# Substitutions in an antibody Fv modeled against a DUF7673 protein

The target is a DUF7673 domain-containing protein from Paraburkholderia.

Target sequence: MSTHDPFAAFMNKVLRGYPHNQSLIDEGRVALRRLYEFALGDTGESCVIAMVLLGLYDATRFPLPVQELRMLDRTLIDDVLRVLRMDLLAGSANIHHYFWGGEKIFEHLAKFWDFGE

Starting Fv, with heavy (HC) and light (LC) chains each numbered sequentially: VH: EVQLQESGPSLVKPSQTLSLTCSVTGDSVTNQLLSWIRKFPGNKLEYMGYISYSGSTYYHPSLKSRISITRDTSKNQYYLQLNSVTTEDTATYYCASDHLKVWGAGTTVTVSS VL: DIVLTQSPATLSVTPGDSVSLSCRASQSISFFFHWYQQKSHESPRLLIKYTNQLMSGIPSRFSGSGSGTDFTLSINSVETEDFGMYFCQQFSSSPRTFGGGTKLEIK

All structures here were computed, so every effect on binding is a prediction, not a measurement.

## HC Asp98 to Met, LC Ser94 to Lys

In the starting design, the first template, HC Asp98 packed on target Phe112 and LC Ser94 grazed target Asp42 and Thr43. Substituting Met and Lys was predicted to be neutral. Lys94 packed on Thr43 while Met98 found no steady partner, perhaps an even trade.

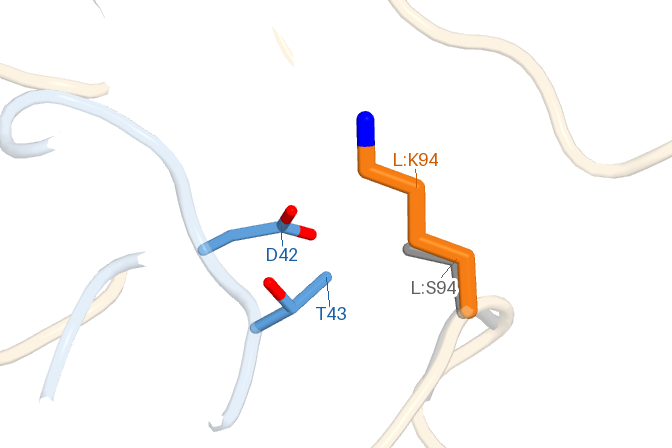
LC Ser94 to Lys near target Asp42 and Thr43, with the old side chain gray, the new orange and the target blue. The close-ups each come from a single predicted structure, whose polar contacts are dashed; some don't hold up in repeat predictions, and the text doesn't count them.

## LC Tyr50 to Ala

LC Tyr50, in CDR-L2, hydrogen-bonded to the backbone of target Trp113 and packed on Phe115. With Ala, predicted affinity fell sharply. The candidate could not be placed reliably on the target, suggesting that the tyrosine anchored the complex.

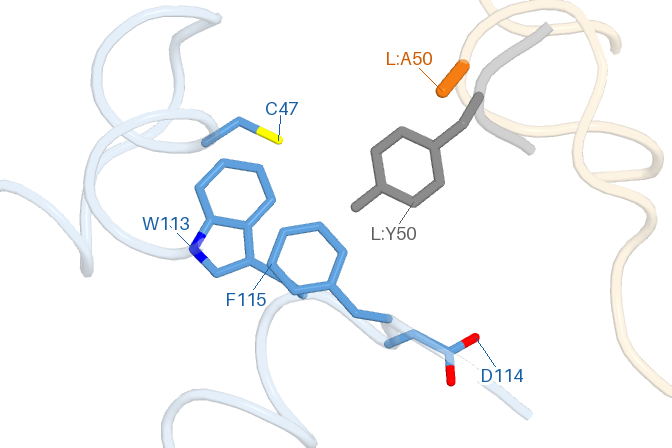
LC Tyr50 to Ala, overlaid on the template's pose, with target Trp113 and Phe115.

## HC Asp98 to Ser

HC Asp98, the CDR-H3 residue against target Phe112, became Ser. The candidate ranked about level with the template. Ser kept that contact, and although hydrogen bonds to target Asp42 appeared elsewhere, LC Phe91 lost its packing on Trp113.

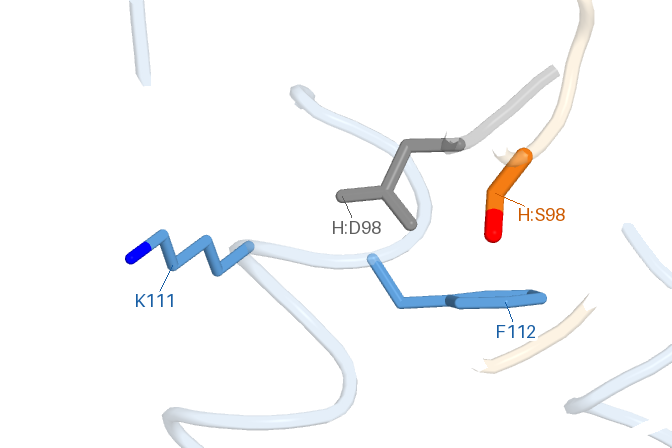
HC Asp98 to Ser beside target Lys111 and Phe112.

## HC His99 to Phe, LC Arg96 to Lys

HC His99 hydrogen-bonded to target Asp42 and packed on it, Phe112 and Trp113, while LC Arg96 formed a salt bridge with Asp42. Substituting Phe and Lys was predicted to impair binding. Phe99 touched only Trp113, and Lys96 made no salt bridge. A new hydrogen bond from LC Ser94 apparently could not compensate the carboxylate.

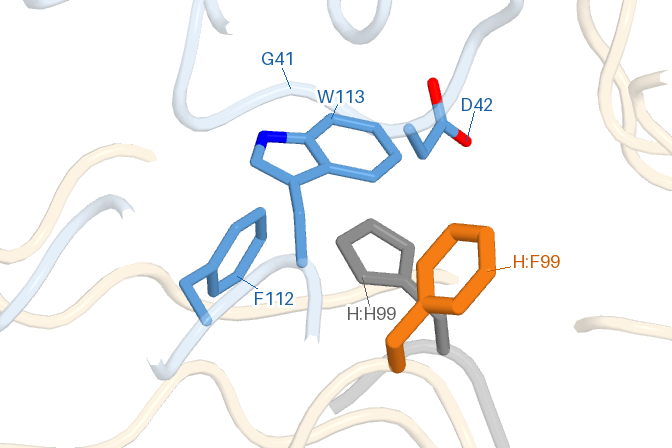
HC His99 to Phe among target Asp42, Phe112 and Trp113.

## HC Asp98 to Asn

HC Asp98, resting on target Phe112, was exchanged for its amide, Asn. Predicted affinity rose, and this candidate became the template. The contact was unchanged. An uncharged group may suit the aromatic neighbor, but Ser and Met were uncharged too, so Asn's shape or hydrogen bonding presumably also mattered.

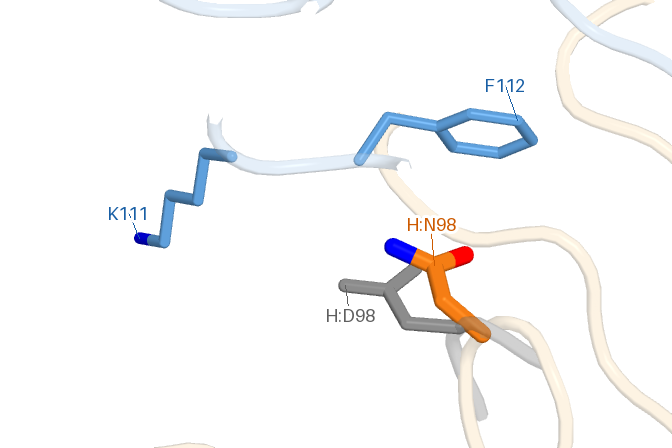
HC Asp98 to Asn beside target Lys111 and Phe112.

## HC Tyr50 to Lys, HC His99 to Leu

HC Tyr50, in CDR-H2, packed on target Asp42, and HC His99 lay against Asp42, Phe112 and Trp113. With Lys and Leu, the candidate ranked lower. Lys50 gained a salt bridge to Asp42, but Leu99 reached only Trp113. Either substitution could have been responsible.

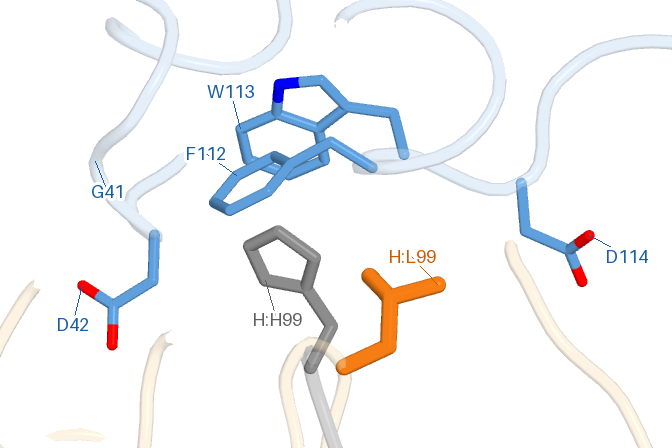
HC His99 to Leu near target Asp42, Phe112 and Trp113.

## HC His99 to Ile, LC Ser92 to Leu

HC His99, touching those same target residues, became Ile, and LC Ser92, whose backbone hydrogen-bonded to that of target Gly44, became Leu. The pair was predicted to improve binding and entered the template. Leu92 kept the backbone bond and added packing on Met71. Ile99 touched only Trp113, as Leu had, so any advantage may lie in its β-branched shape.

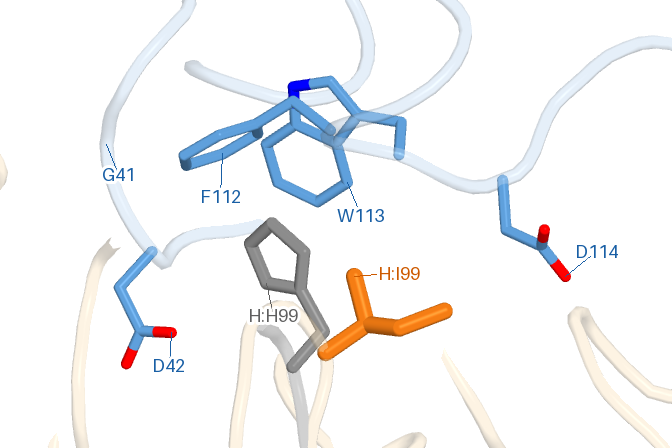
HC His99 to Ile near target Asp42, Phe112 and Trp113.

## HC Leu33 to Phe, LC Arg96 to Tyr

HC Leu33, in CDR-H1, packed on target Gly41 and Phe112, and LC Arg96 was salt-bridged to Asp42. Substituting Phe and Tyr was predicted to be strongly deleterious. Phe33 traded Gly41 for Asp42, and Tyr96 hydrogen-bonded to the Asp42 backbone. Surrounding a carboxylate with rings while removing its countercharge was a plausible cause.

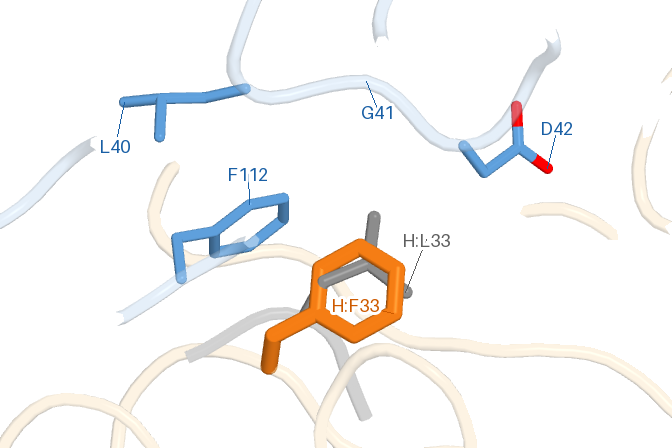
HC Leu33 to Phe beside target Gly41, Asp42 and Phe112.

## LC Phe91 to Leu, LC Arg96 to Ser

In CDR-L3, Phe91 packed on target Thr43, Gly44, Cys47 and Trp113, and Arg96 paired with Asp42. They became Leu and Ser, and predicted affinity dropped steeply. Leu91 retained only its backbone hydrogen bond to Gly44, and Ser96 had no stable contact. The shorter side chains probably sacrificed both packing and charge pairing.

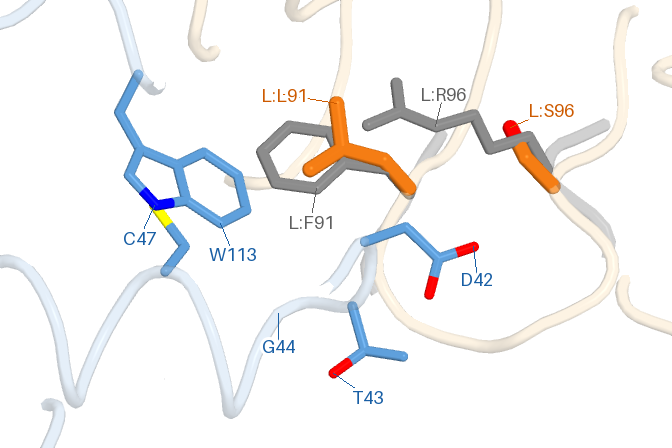
LC Phe91 to Leu and LC Arg96 to Ser facing target Asp42, Gly44, Cys47 and Trp113.

## HC Tyr53 to Leu, HC Ile99 to Leu

HC Tyr53 packed on target Leu40, and HC Ile99 on Trp113. With Leu at both, the candidate ranked lower. Those contacts survived and Leu53 added Phe112, though LC Leu92 lost Met71. The contacts offered no clear explanation.

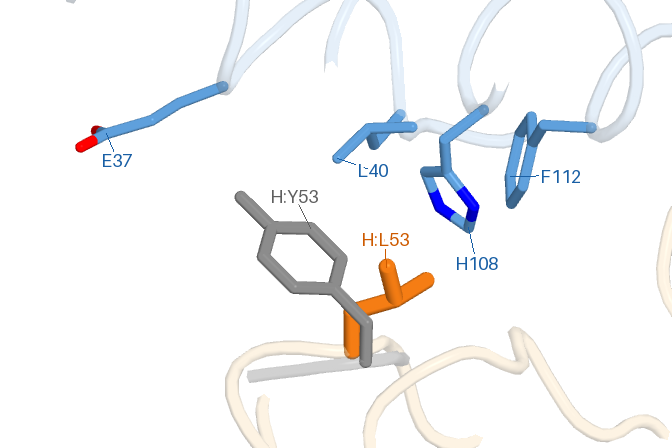
HC Tyr53 to Leu near target Leu40 and Phe112.

## LC Phe32 to Tyr

LC Phe32, in CDR-L1, lay on target Gly44, Cys47, Val48 and Met71. Tyr was predicted to be neutral and was not kept. It preserved the packing and hydrogen-bonded to Glu68, a gain perhaps offset by the cost of taking both polar groups out of water.

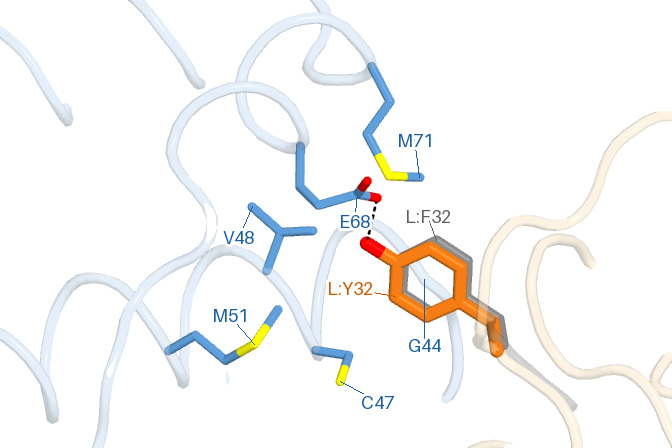
LC Phe32 to Tyr against target Cys47, Val48, Glu68 and Met71.

## HC Ile99 to Trp, LC Phe91 to Tyr

HC Ile99 and LC Phe91 both touched target Trp113, with Phe91 also covering Thr43, Gly44 and Cys47. Substituting Trp and Tyr was predicted to impair binding severely. Trp99 added contacts with Asp114 and the Phe112 backbone, but Tyr91 stopped packing on Gly44 and Cys47. The larger pair may have crowded the site.

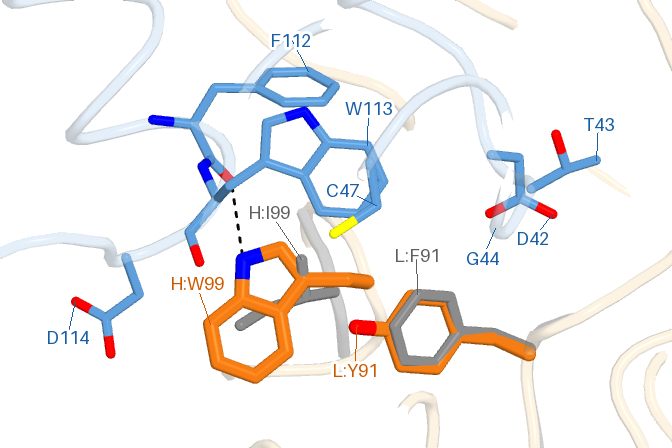
LC Phe91 to Tyr and HC Ile99 to Trp around target Cys47, Phe112 and Trp113.

## LC Arg96 to Lys

LC Arg96, salt-bridged to target Asp42, was changed to Lys, this time alone. Predicted affinity held steady, and the template kept Arg. Lys preserved the bridge, suggesting that either cation could serve and casting suspicion on HC Phe99 in the earlier pairing.

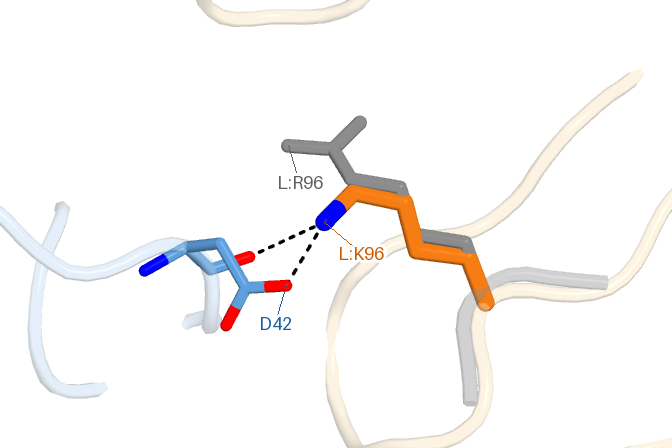
LC Arg96 to Lys beside target Asp42.

## HC Tyr50 to Arg, HC Tyr53 to Val

In CDR-H2, Tyr50 packed on target Asp42 and Tyr53 on Leu40. With Arg and Val, the candidate ranked higher and became the template. Arg50 added a salt bridge to Asp42, Val53 kept Leu40, and the HC Asn31 backbone hydrogen-bonded to target His108, although some LC contacts faded. The charge pair may have helped, but Lys50 had formed one in a lower-ranked candidate, and neither substitution was tested alone.

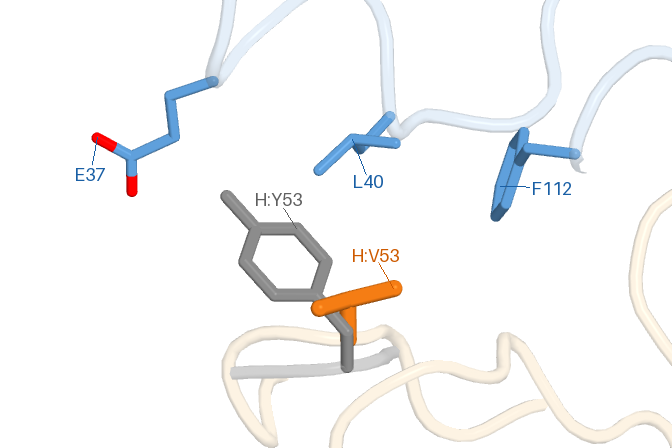
HC Tyr53 to Val near target Glu37, Leu40 and Phe112.

## HC Leu33 to Ala, LC Tyr50 to Phe

HC Leu33 now packed on target Gly41, Asp42 and Phe112, while LC Tyr50 hydrogen-bonded to the Trp113 backbone and touched Phe115. Substituting Ala and Phe was predicted to be deleterious. Ala33 reached only Phe112. Phe50 packed on Cys47, Trp113 and Phe115 but lacked the hydroxyl for the hydrogen bond. Either loss could have mattered.

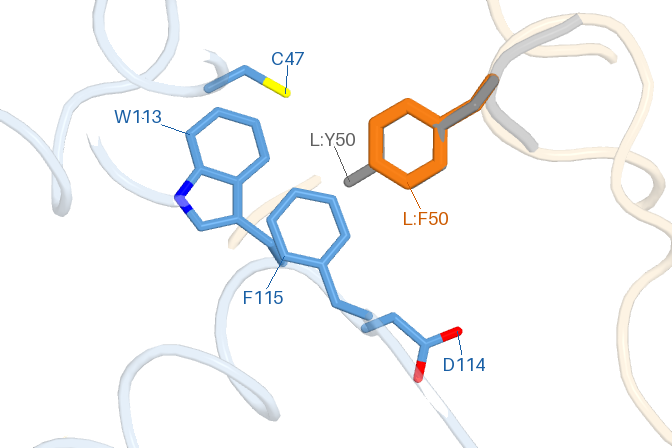
LC Tyr50 to Phe among target Cys47, Trp113 and Phe115.

## HC Asn31 to Gln, HC Ile99 to Phe

HC Asn31 made a backbone hydrogen bond to target His108, and HC Ile99 rested on Trp113. With Gln and Phe, predicted affinity fell. Gln31 bonded to and packed on His108, and Phe99 spread across Phe112, Trp113 and Asp114. These broader contacts did not explain the decline, though the ring may have fitted poorly.

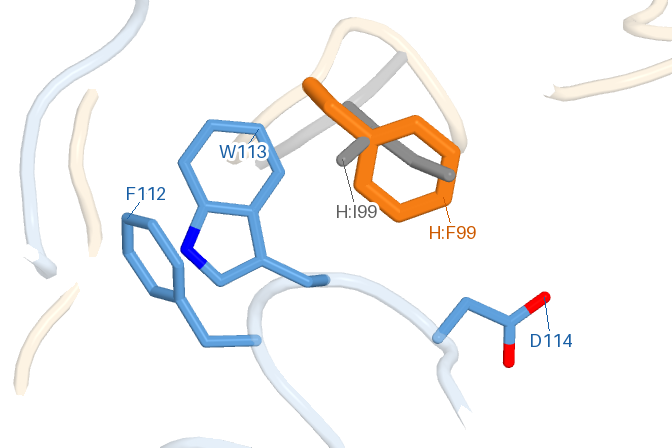
HC Ile99 to Phe against target Phe112, Trp113 and Asp114.

## HC Leu33 to Asn, HC Ile99 to Leu

HC Leu33, on target Gly41, Asp42 and Phe112, became Asn, and HC Ile99, on Trp113, became Leu. The candidate ranked lower. Asn33 hydrogen-bonded to the backbone of Leu40 and Gly41, and Leu99 added Asp114, but HC Asn31 and Val53 lost their contacts. The heavy chain may have settled less favorably.

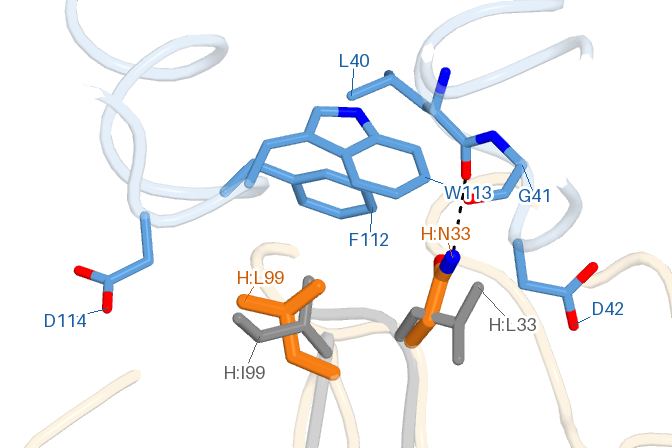
HC Leu33 to Asn and HC Ile99 to Leu near target Leu40, Gly41, Phe112 and Trp113.

## LC Leu92 to Ser

LC Leu92, by now contacting only target Gly44 through its backbone, was returned to Ser. The reversion was predicted to be neutral, and Leu stayed. The backbone bond persisted, so the side chain seemed dispensable, hinting that HC Ile99 had supplied their earlier joint gain.

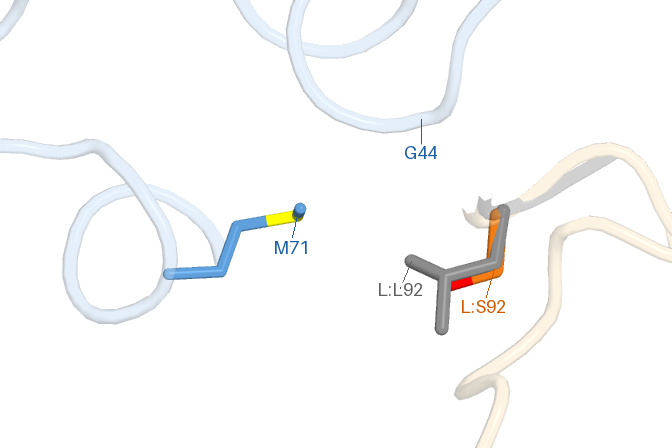
LC Leu92 to Ser near target Gly44 and Met71.

## The final template

The best design carried HC Tyr50 to Arg, Tyr53 to Val, Asp98 to Asn and His99 to Ile, plus LC Ser92 to Leu. It ranked far above the starting design, with a confidently modeled interface.

Final Fv: VH: EVQLQESGPSLVKPSQTLSLTCSVTGDSVTNQLLSWIRKFPGNKLEYMGRISVSGSTYYHPSLKSRISITRDTSKNQYYLQLNSVTTEDTATYYCASNILKVWGAGTTVTVSS VL: DIVLTQSPATLSVTPGDSVSLSCRASQSISFFFHWYQQKSHESPRLLIKYTNQLMSGIPSRFSGSGSGTDFTLSINSVETEDFGMYFCQQFLSSPRTFGGGTKLEIK

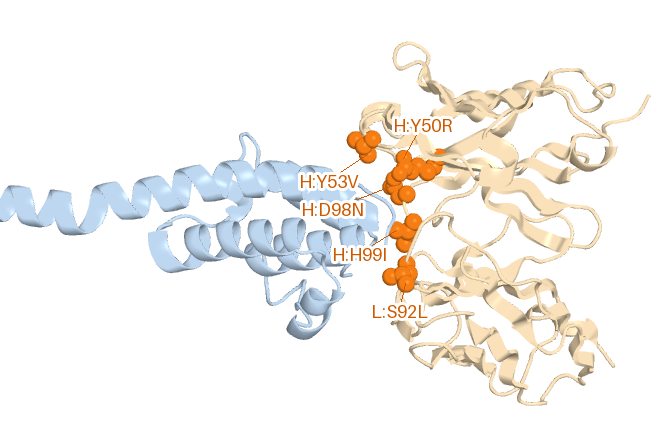
The final complex, with the target pale blue, the binder pale orange and substituted side chains as orange spheres.

## What the predictions favor

Around target Phe112, Trp113 and Phe115, the predictions favored LC Tyr50 for its ring and hydroxyl, LC Phe91, and compact CDR-H3 residues, HC Asn98 and Ile99. LC Phe32 or Tyr32 suited the helical patch around Cys47 and Val48, while LC position 92 appeared to need only its backbone. HC Leu33 and Val53 supplied aliphatic packing along target Leu40 to Asp42.

The acidic target residues were matched by cations. Asp114 paired with HC Lys101 and LC Lys49, neither of which was varied. Asp42 paired with HC Arg50 in the final model, and with Arg or Lys at LC 96 in earlier ones.

The predictions argued most directly against truncating LC Tyr50. On evidence from paired substitutions, they also disfavored replacing LC Phe91 or HC Leu33, removing the charge at LC 96, and placing Leu or a large aromatic at HC 99. Extra contacts alone did not reliably raise predicted affinity.